Step-by-step mutation of an antibody Fv against a DUF465 domain-containing protein

Target, a DUF465 domain-containing protein: MAELLEENLGAEIERLVAEHRRYSQRLEELMGKPYLSAEEQMEEVRMKKLKLHAKDLISALEHRAAAVA

Starting heavy chain (HC) and light chain (LC), each numbered sequentially: VH: QVQLQESGPGLVKPSETLSLTCTVSGYSSSSLFSLGWIRQPPGKGLEWIGSIFLGSSTYYNPSLKTRVTISVDTSKNQFSLKLSSVTAADTAVYYCARSDLRVDLERSVFILTSVIWGQGTMVTVSS VL: QSALTQPPSASGSPGQSVTISCTGTSSDIGRYDSVSWYQQHPGKAPKLMIYEVSKRPSGVPDRFSGSKSGNTASLTVSGLQAEDEADYYCSSLAGSSTWVFGGGTKLTVL

All structures and binding changes here were predicted by computation, not observed in experiments.

The first step was HC F33W+R102N+L105S. HC Leu105 had packed against target His20 and Ile58, while Arg102 grazed target Glu62 and Phe33 had no steady contact. Predicted affinity turned out far lower. No reliable pose emerged. Serine probably could not replace leucine's nonpolar packing, though any of the three mutations could have contributed.

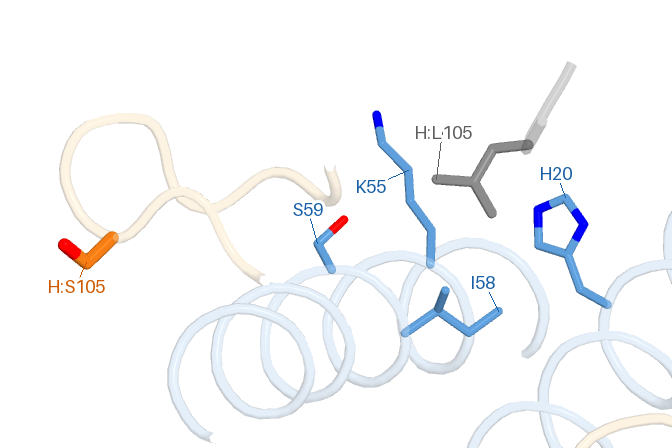
HC L105S, overlaid on the earlier pose near target His20, Lys55 and Ile58, with the old side chain gray, the new one orange and target residues blue. Dashes in these pictures mark polar contacts in a single prediction; some don't hold up in repeat predictions, and the text doesn't count them.

In HC Y27R+V109D+F110W, the main contact at stake was that of Phe110 with target Ile13, Glu14 and Val17. HC Val109 brushed target Val17 and Arg21, and Tyr27 held nothing steadily. The predicted affinity was flagged as sharply down. The model found no dependable pose, perhaps because a larger ring and a new charge suited this partly hydrophobic patch poorly.

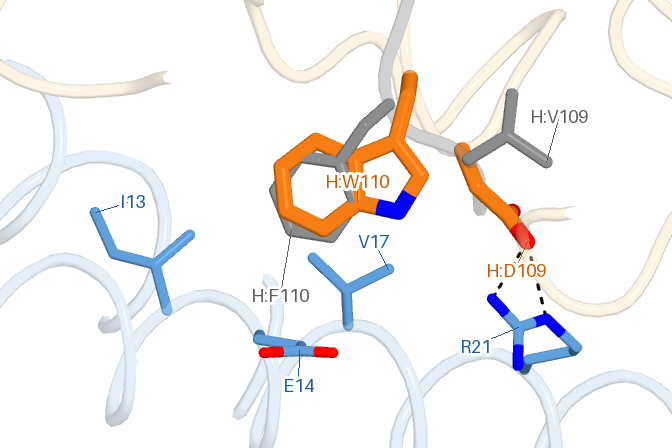
HC F110W and V109D beside target Ile13, Glu14, Val17 and Arg21.

LC S96V replaced a serine that lay against target Arg21. The predicted consequence for complex formation was a gain, and this design became the running best. Valine kept the same partner, probably offering a better nonpolar surface to the hydrocarbon stretch of the arginine.

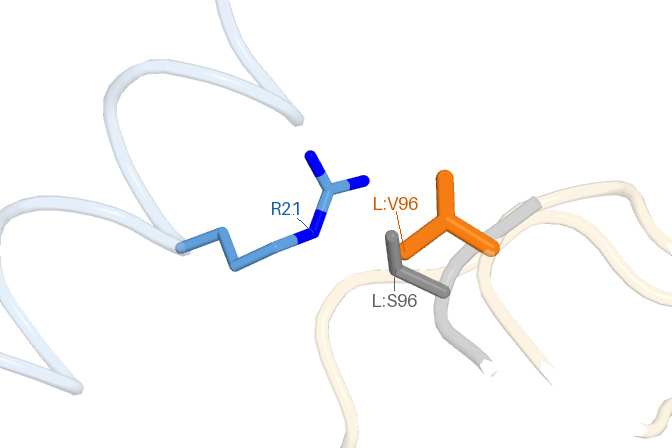
LC S96V beside target Arg21.

Next came HC S30L+F33Y+S108G. In the running best, HC Phe33 rested on target Glu3 and Ser30 grazed it, while Ser108 hydrogen-bonded to target His20 and, through its backbone, Arg21. The model said the interface weakened greatly. HC Gly108 made neither bond, Tyr33 left Glu3, and Ser31 lost its hydrogen bond to the backbone of target Ala65. The missing polar contacts were a plausible cause.

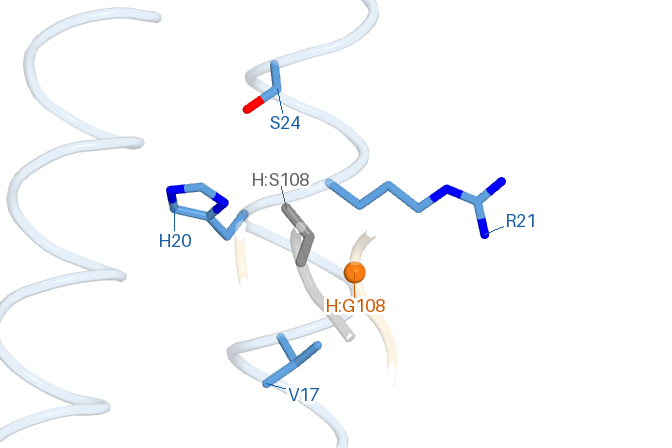
HC S108G near target Val17, His20, Arg21 and Ser24.

HC V103P altered a valine that packed against target Val17, Ile58 and Glu62, with a backbone hydrogen bond to Glu62. The prediction was much weaker binding. The pose shifted, and proline retained packing on Ile58 and Glu62 but lost Val17 and the bond. Proline has no backbone NH to donate and restricts loop shape, which probably mattered here.

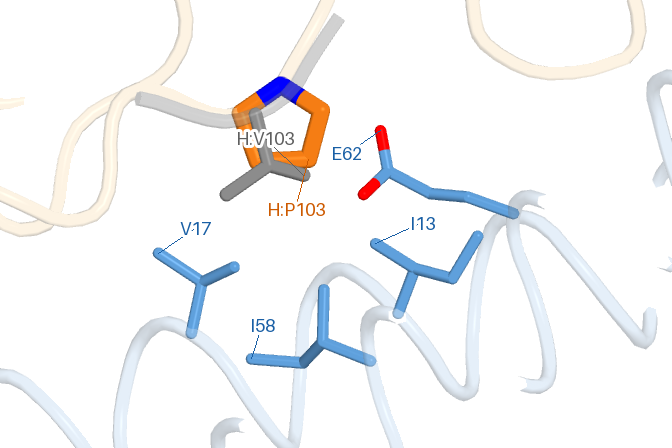
HC V103P among target Ile13, Val17, Ile58 and Glu62.

HC F33L+L54F+Y59Q changed the ring resting on target Glu3, a leucine skimming target Gly10 and Ala11, and a tyrosine hydrogen-bonded to target Glu14. Introduced together, they severely compromised predicted affinity. HC Phe54 packed on Gly10 and Glu14, but Leu33 and Gln59 held no steady contacts. Those losses may have outweighed the new packing.

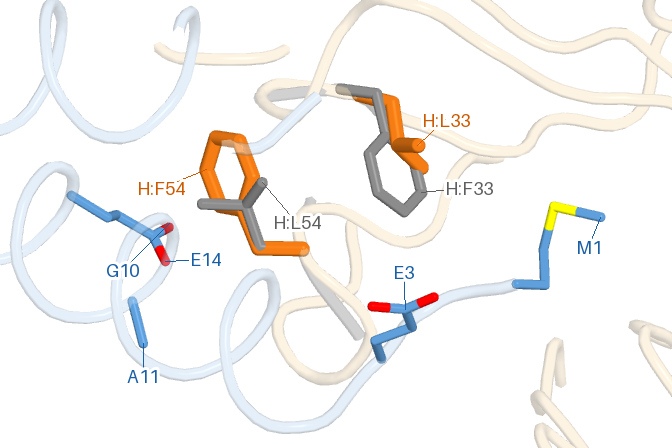
HC L54F and F33L near target Glu3, Gly10, Ala11 and Glu14.

HC R98I replaced an arginine that formed a salt bridge with target Glu3. Computed affinity came out lower. Isoleucine made no steady contact, the pose shifted, and HC Ser31 merely packed on target Ala65 instead of bonding to it. The charge pair had probably helped hold that pose.

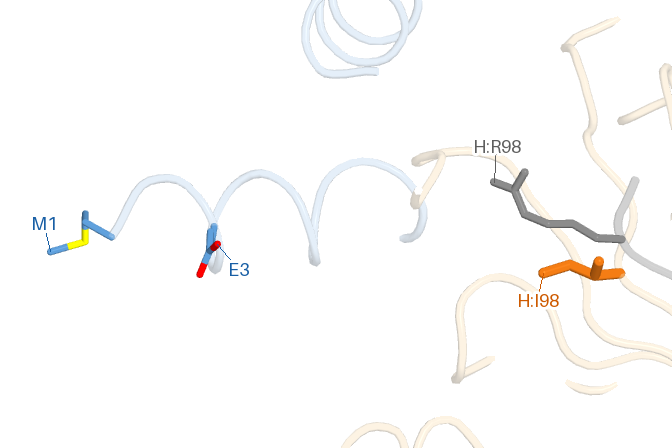
HC R98I near target Met1 and Glu3.

HC S31T+F33K+S108F changed the residues contacting target Ala65, Glu3, and His20 with Arg21, respectively. The model flagged a steep drop in affinity. HC Phe108 packed on target His20, Lys55 and Ile58, but all three positions lost their old hydrogen bonds or contacts in a shifted pose. HC Tyr59 also released target Glu14, which bonded to the HC backbone at positions 54 and 55. The added bulk apparently did not compensate.

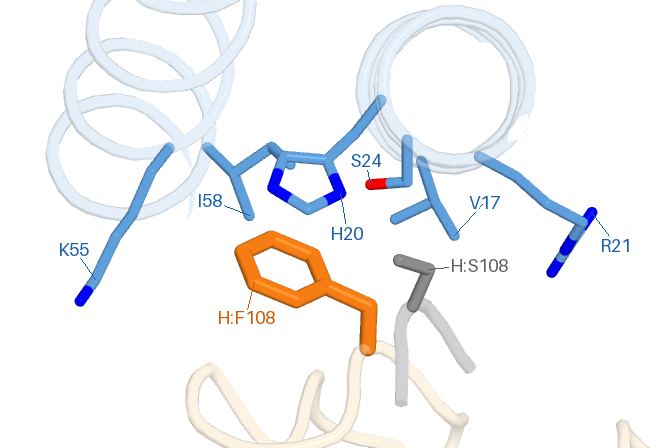
HC S108F near target His20, Arg21, Lys55 and Ile58.

In HC S29L+F33A+F53L, Ser29 had skimmed the target's C-terminal end, while Phe33 and Phe53 packed on target Glu3 and Glu14. The result was a large predicted loss in complex formation. HC Leu53 kept Glu14 and Leu29 still touched only lightly, but Ala33 lost Glu3. Target Arg21 also lost its backbone bond from HC Ser108 and its packing with LC Val96, suggesting a disturbance that spread across the interface.

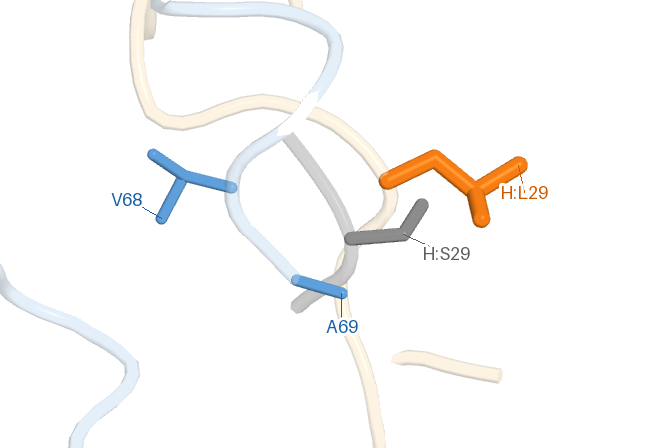
HC S29L near target Val68 and Ala69.

HC I111V trimmed a residue with no steady target contact. According to the model, binding stayed about the same, so the running best was retained. Valine made no steady contact either, and the missing methyl group seemed to matter little.

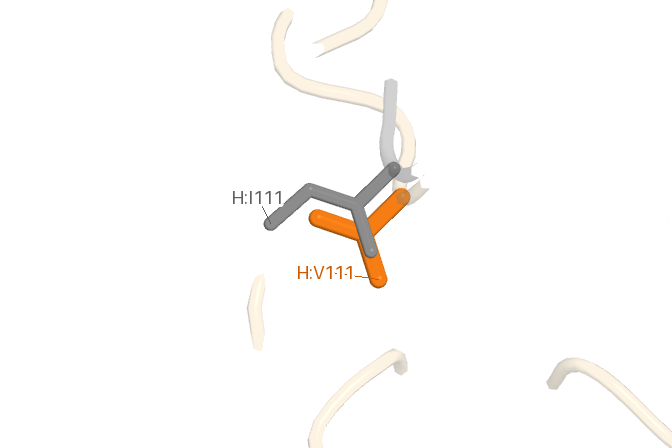
HC I111V, with no target residue close enough to be drawn.

HC L54F+I111V+S114G combined a change at the leucine skimming target Gly10 and Ala11 with two at positions lacking steady contacts. Binding was predicted to strengthen, and all three were carried forward. HC Phe54 packed on target Gly10, Ala11 and Glu14, although HC Phe110 lost target Val17. A flat ring plausibly suited the helix surface left open by glycine and alanine, but an indirect effect of Gly114 could not be excluded.

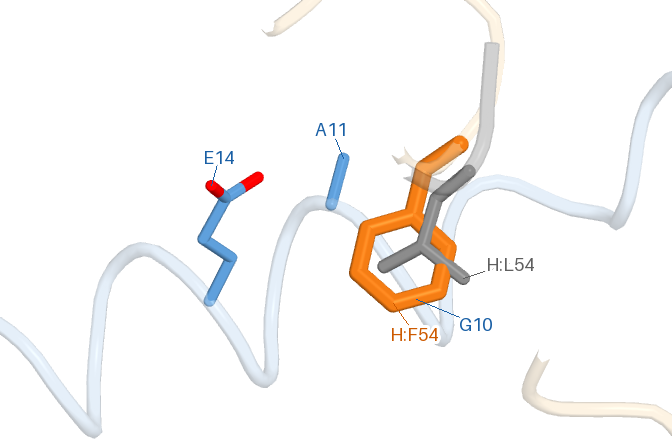
HC L54F beside target Gly10, Ala11 and Glu14.

Before HC S30L+L35W+R102K, Ser30 grazed target Glu6 and Ala69, Leu35 packed on target Leu4, and Arg102 brushed target Glu62. The trio improved predicted affinity and became the running best. HC Leu30 and Trp35 made no steady contacts, and Lys102 still only brushed Glu62. However, the pose shifted: HC Ser31 traded target Ala65 for Glu7, Leu32 gained target Leu9, and Phe110 regained target Val17, while Phe54 lost target Ala11. The benefit probably came from this reseating, with no single mutation identifiable as its cause.

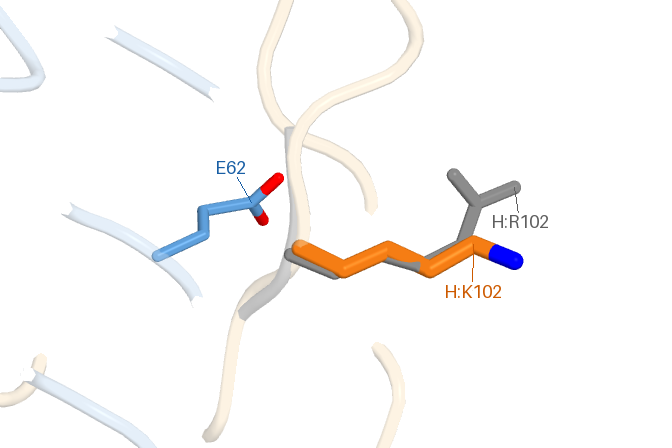
HC R102K near target Glu62.

HC S31H+F54E+F110V replaced Ser31 on target Glu7, Phe54 on target Gly10 and Glu14, and Phe110 on target Ile13, Glu14 and Val17. Modelled affinity turned out far lower. In a different pose, HC His31 had no steady partner, Glu54 lay on target Leu9, and Val110 only grazed Ile13. Removing two rings and introducing an acid near Glu14 probably undermined the original fit.

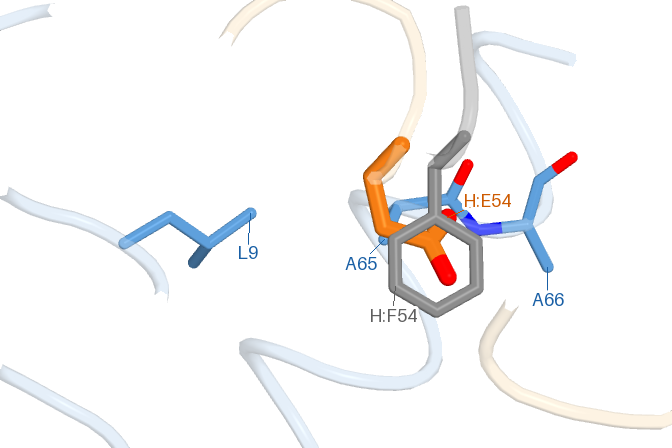
HC F54E near target Leu9, Ala65 and Ala66, with the old binder overlaid on the new pose.

HC F53N exchanged a ring that packed on target Glu14 for a small amide. Predicted affinity registered as essentially flat, and the mutation was not kept. Asparagine made only glancing contact with Glu14, suggesting that this ring's packing was dispensable.

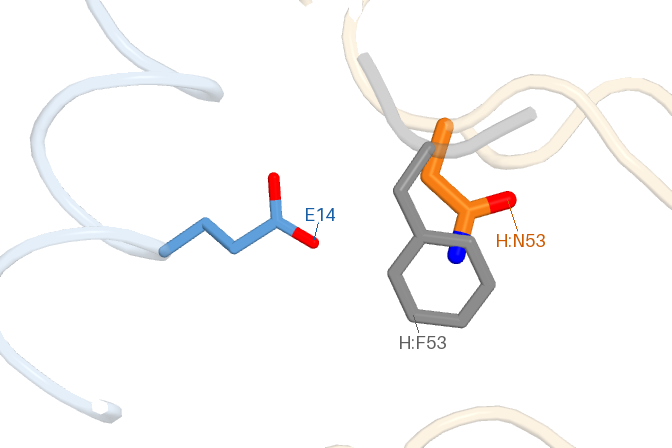
HC F53N beside target Glu14.

HC F54L+V103K with LC V96Q altered the packing on target Gly10 and Glu14, on Val17, Ile58 and Glu62, and on Arg21, respectively. The computed effect on complex formation was a heavy loss. No trustworthy pose was obtained. Lysine may have been too long and polar for the site between Val17 and Ile58, and the other two mutations undid residues from earlier gains.

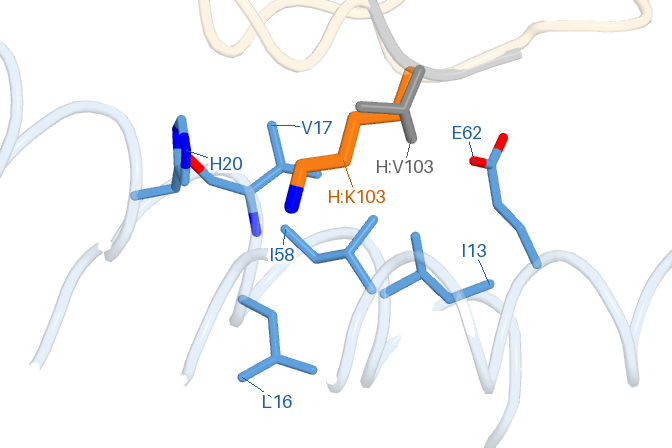
HC V103K, overlaid on the earlier pose near target Val17, Ile58 and Glu62.

HC Y59S shortened the tyrosine hydrogen-bonded to target Glu14. The model reported a much weaker interface. Serine made no steady contact, and the pose shifted, trading packing on target Glu7, Leu9 and Glu14 for new contacts with Gly10, Glu62 and Ala69. A hydroxyl alone was apparently insufficient without tyrosine's reach.

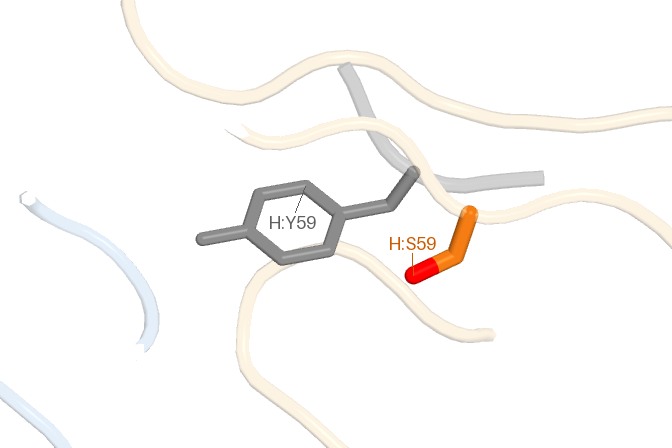
HC Y59S, with the old binder overlaid on the new pose and no target residue close enough to be drawn.

In HC Y27F+L32P+F110Y, Tyr27 had grazed target Val68, Leu32 packed on target Leu9 and Ala69, and Phe110 covered target Ile13, Glu14 and Val17. Binding was expected to weaken greatly. As the pose shifted, HC Phe27 reached target Met1, but Pro32 only brushed target Glu62, Tyr110 kept just Glu14, and Tyr59 lost its hydrogen bond. The loss of hydrophobic packing at two sites was a likely contributor.

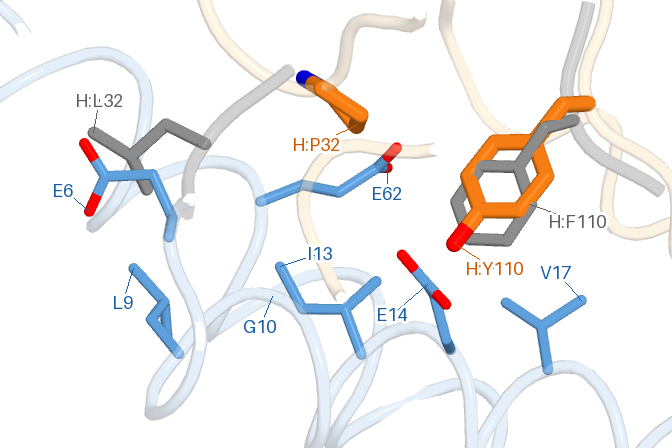
HC F110Y and L32P near target Leu9, Ile13, Glu14, Val17 and Glu62.

HC S31I+V103I+F110N changed the residues lying on target Glu7, on Val17, Ile58 and Glu62, and on Ile13, Glu14 and Val17. In this variant, predicted affinity was badly compromised. No pose could be assigned with confidence. Asparagine was probably a poor substitute for a ring on that hydrophobic patch, although the isoleucines could also have caused crowding.

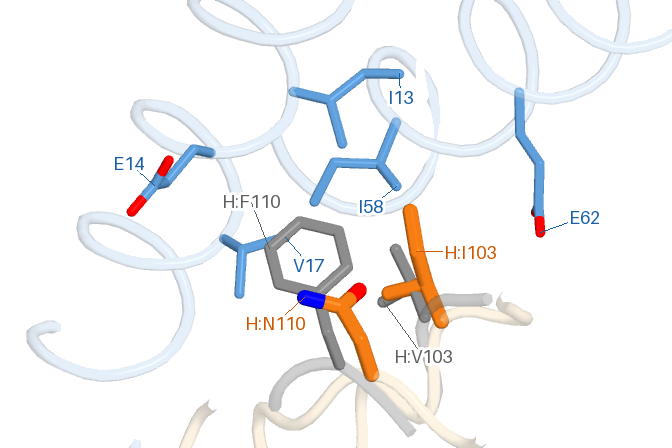
HC V103I and F110N near target Ile13, Glu14, Val17, Ile58 and Glu62.

The best design overall carried LC S96V and HC S30L+L35W+L54F+R102K+I111V+S114G. It had a confidently modelled interface and was predicted to bind far better than the starting Fv.

Final sequences: VH: QVQLQESGPGLVKPSETLSLTCTVSGYSSLSLFSWGWIRQPPGKGLEWIGSIFFGSSTYYNPSLKTRVTISVDTSKNQFSLKLSSVTAADTAVYYCARSDLKVDLERSVFVLTGVIWGQGTMVTVSS VL: QSALTQPPSASGSPGQSVTISCTGTSSDIGRYDSVSWYQQHPGKAPKLMIYEVSKRPSGVPDRFSGSKSGNTASLTVSGLQAEDEADYYCSSLAGVSTWVFGGGTKLTVL

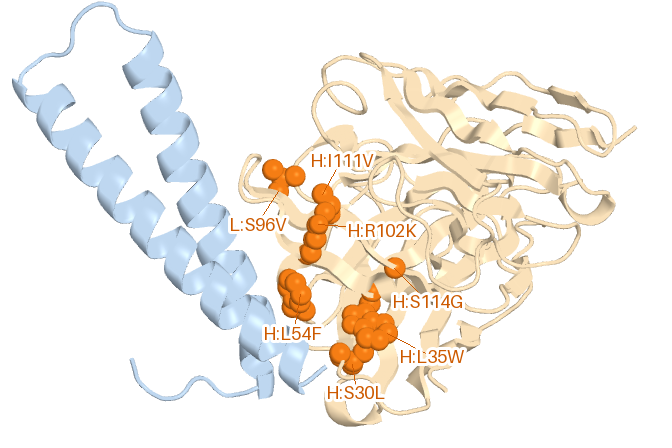
The whole final complex, with the target pale blue, the binder pale orange and the side chains that differ from the start as orange spheres.

For this target, the predictions favored nonpolar side chains over Ile13, Val17, His20 and Ile58, supplied by HC Val103, Leu105 and Phe110. They also favored hydrogen bonds from HC Ser57 and Tyr59 to target Glu14, from HC Ser108 to target His20 and Arg21, and from the HC Val103 backbone to target Glu62. LC Val96 suited the flank of target Arg21, HC Phe54 lay over target Gly10, and HC Leu32 covered target Leu9. HC positions 53 and 111 tolerated the smaller residues tried there singly.

The clearest changes to avoid, each tested alone, were proline at HC 103, a short side chain at HC 59 and, at least in the earlier pose, removal of the charge at HC 98. Every variant replacing HC Phe33, Leu105, Ser108 or Phe110 also fared far worse in the predictions, but always alongside other mutations, so the case for keeping those residues was less direct.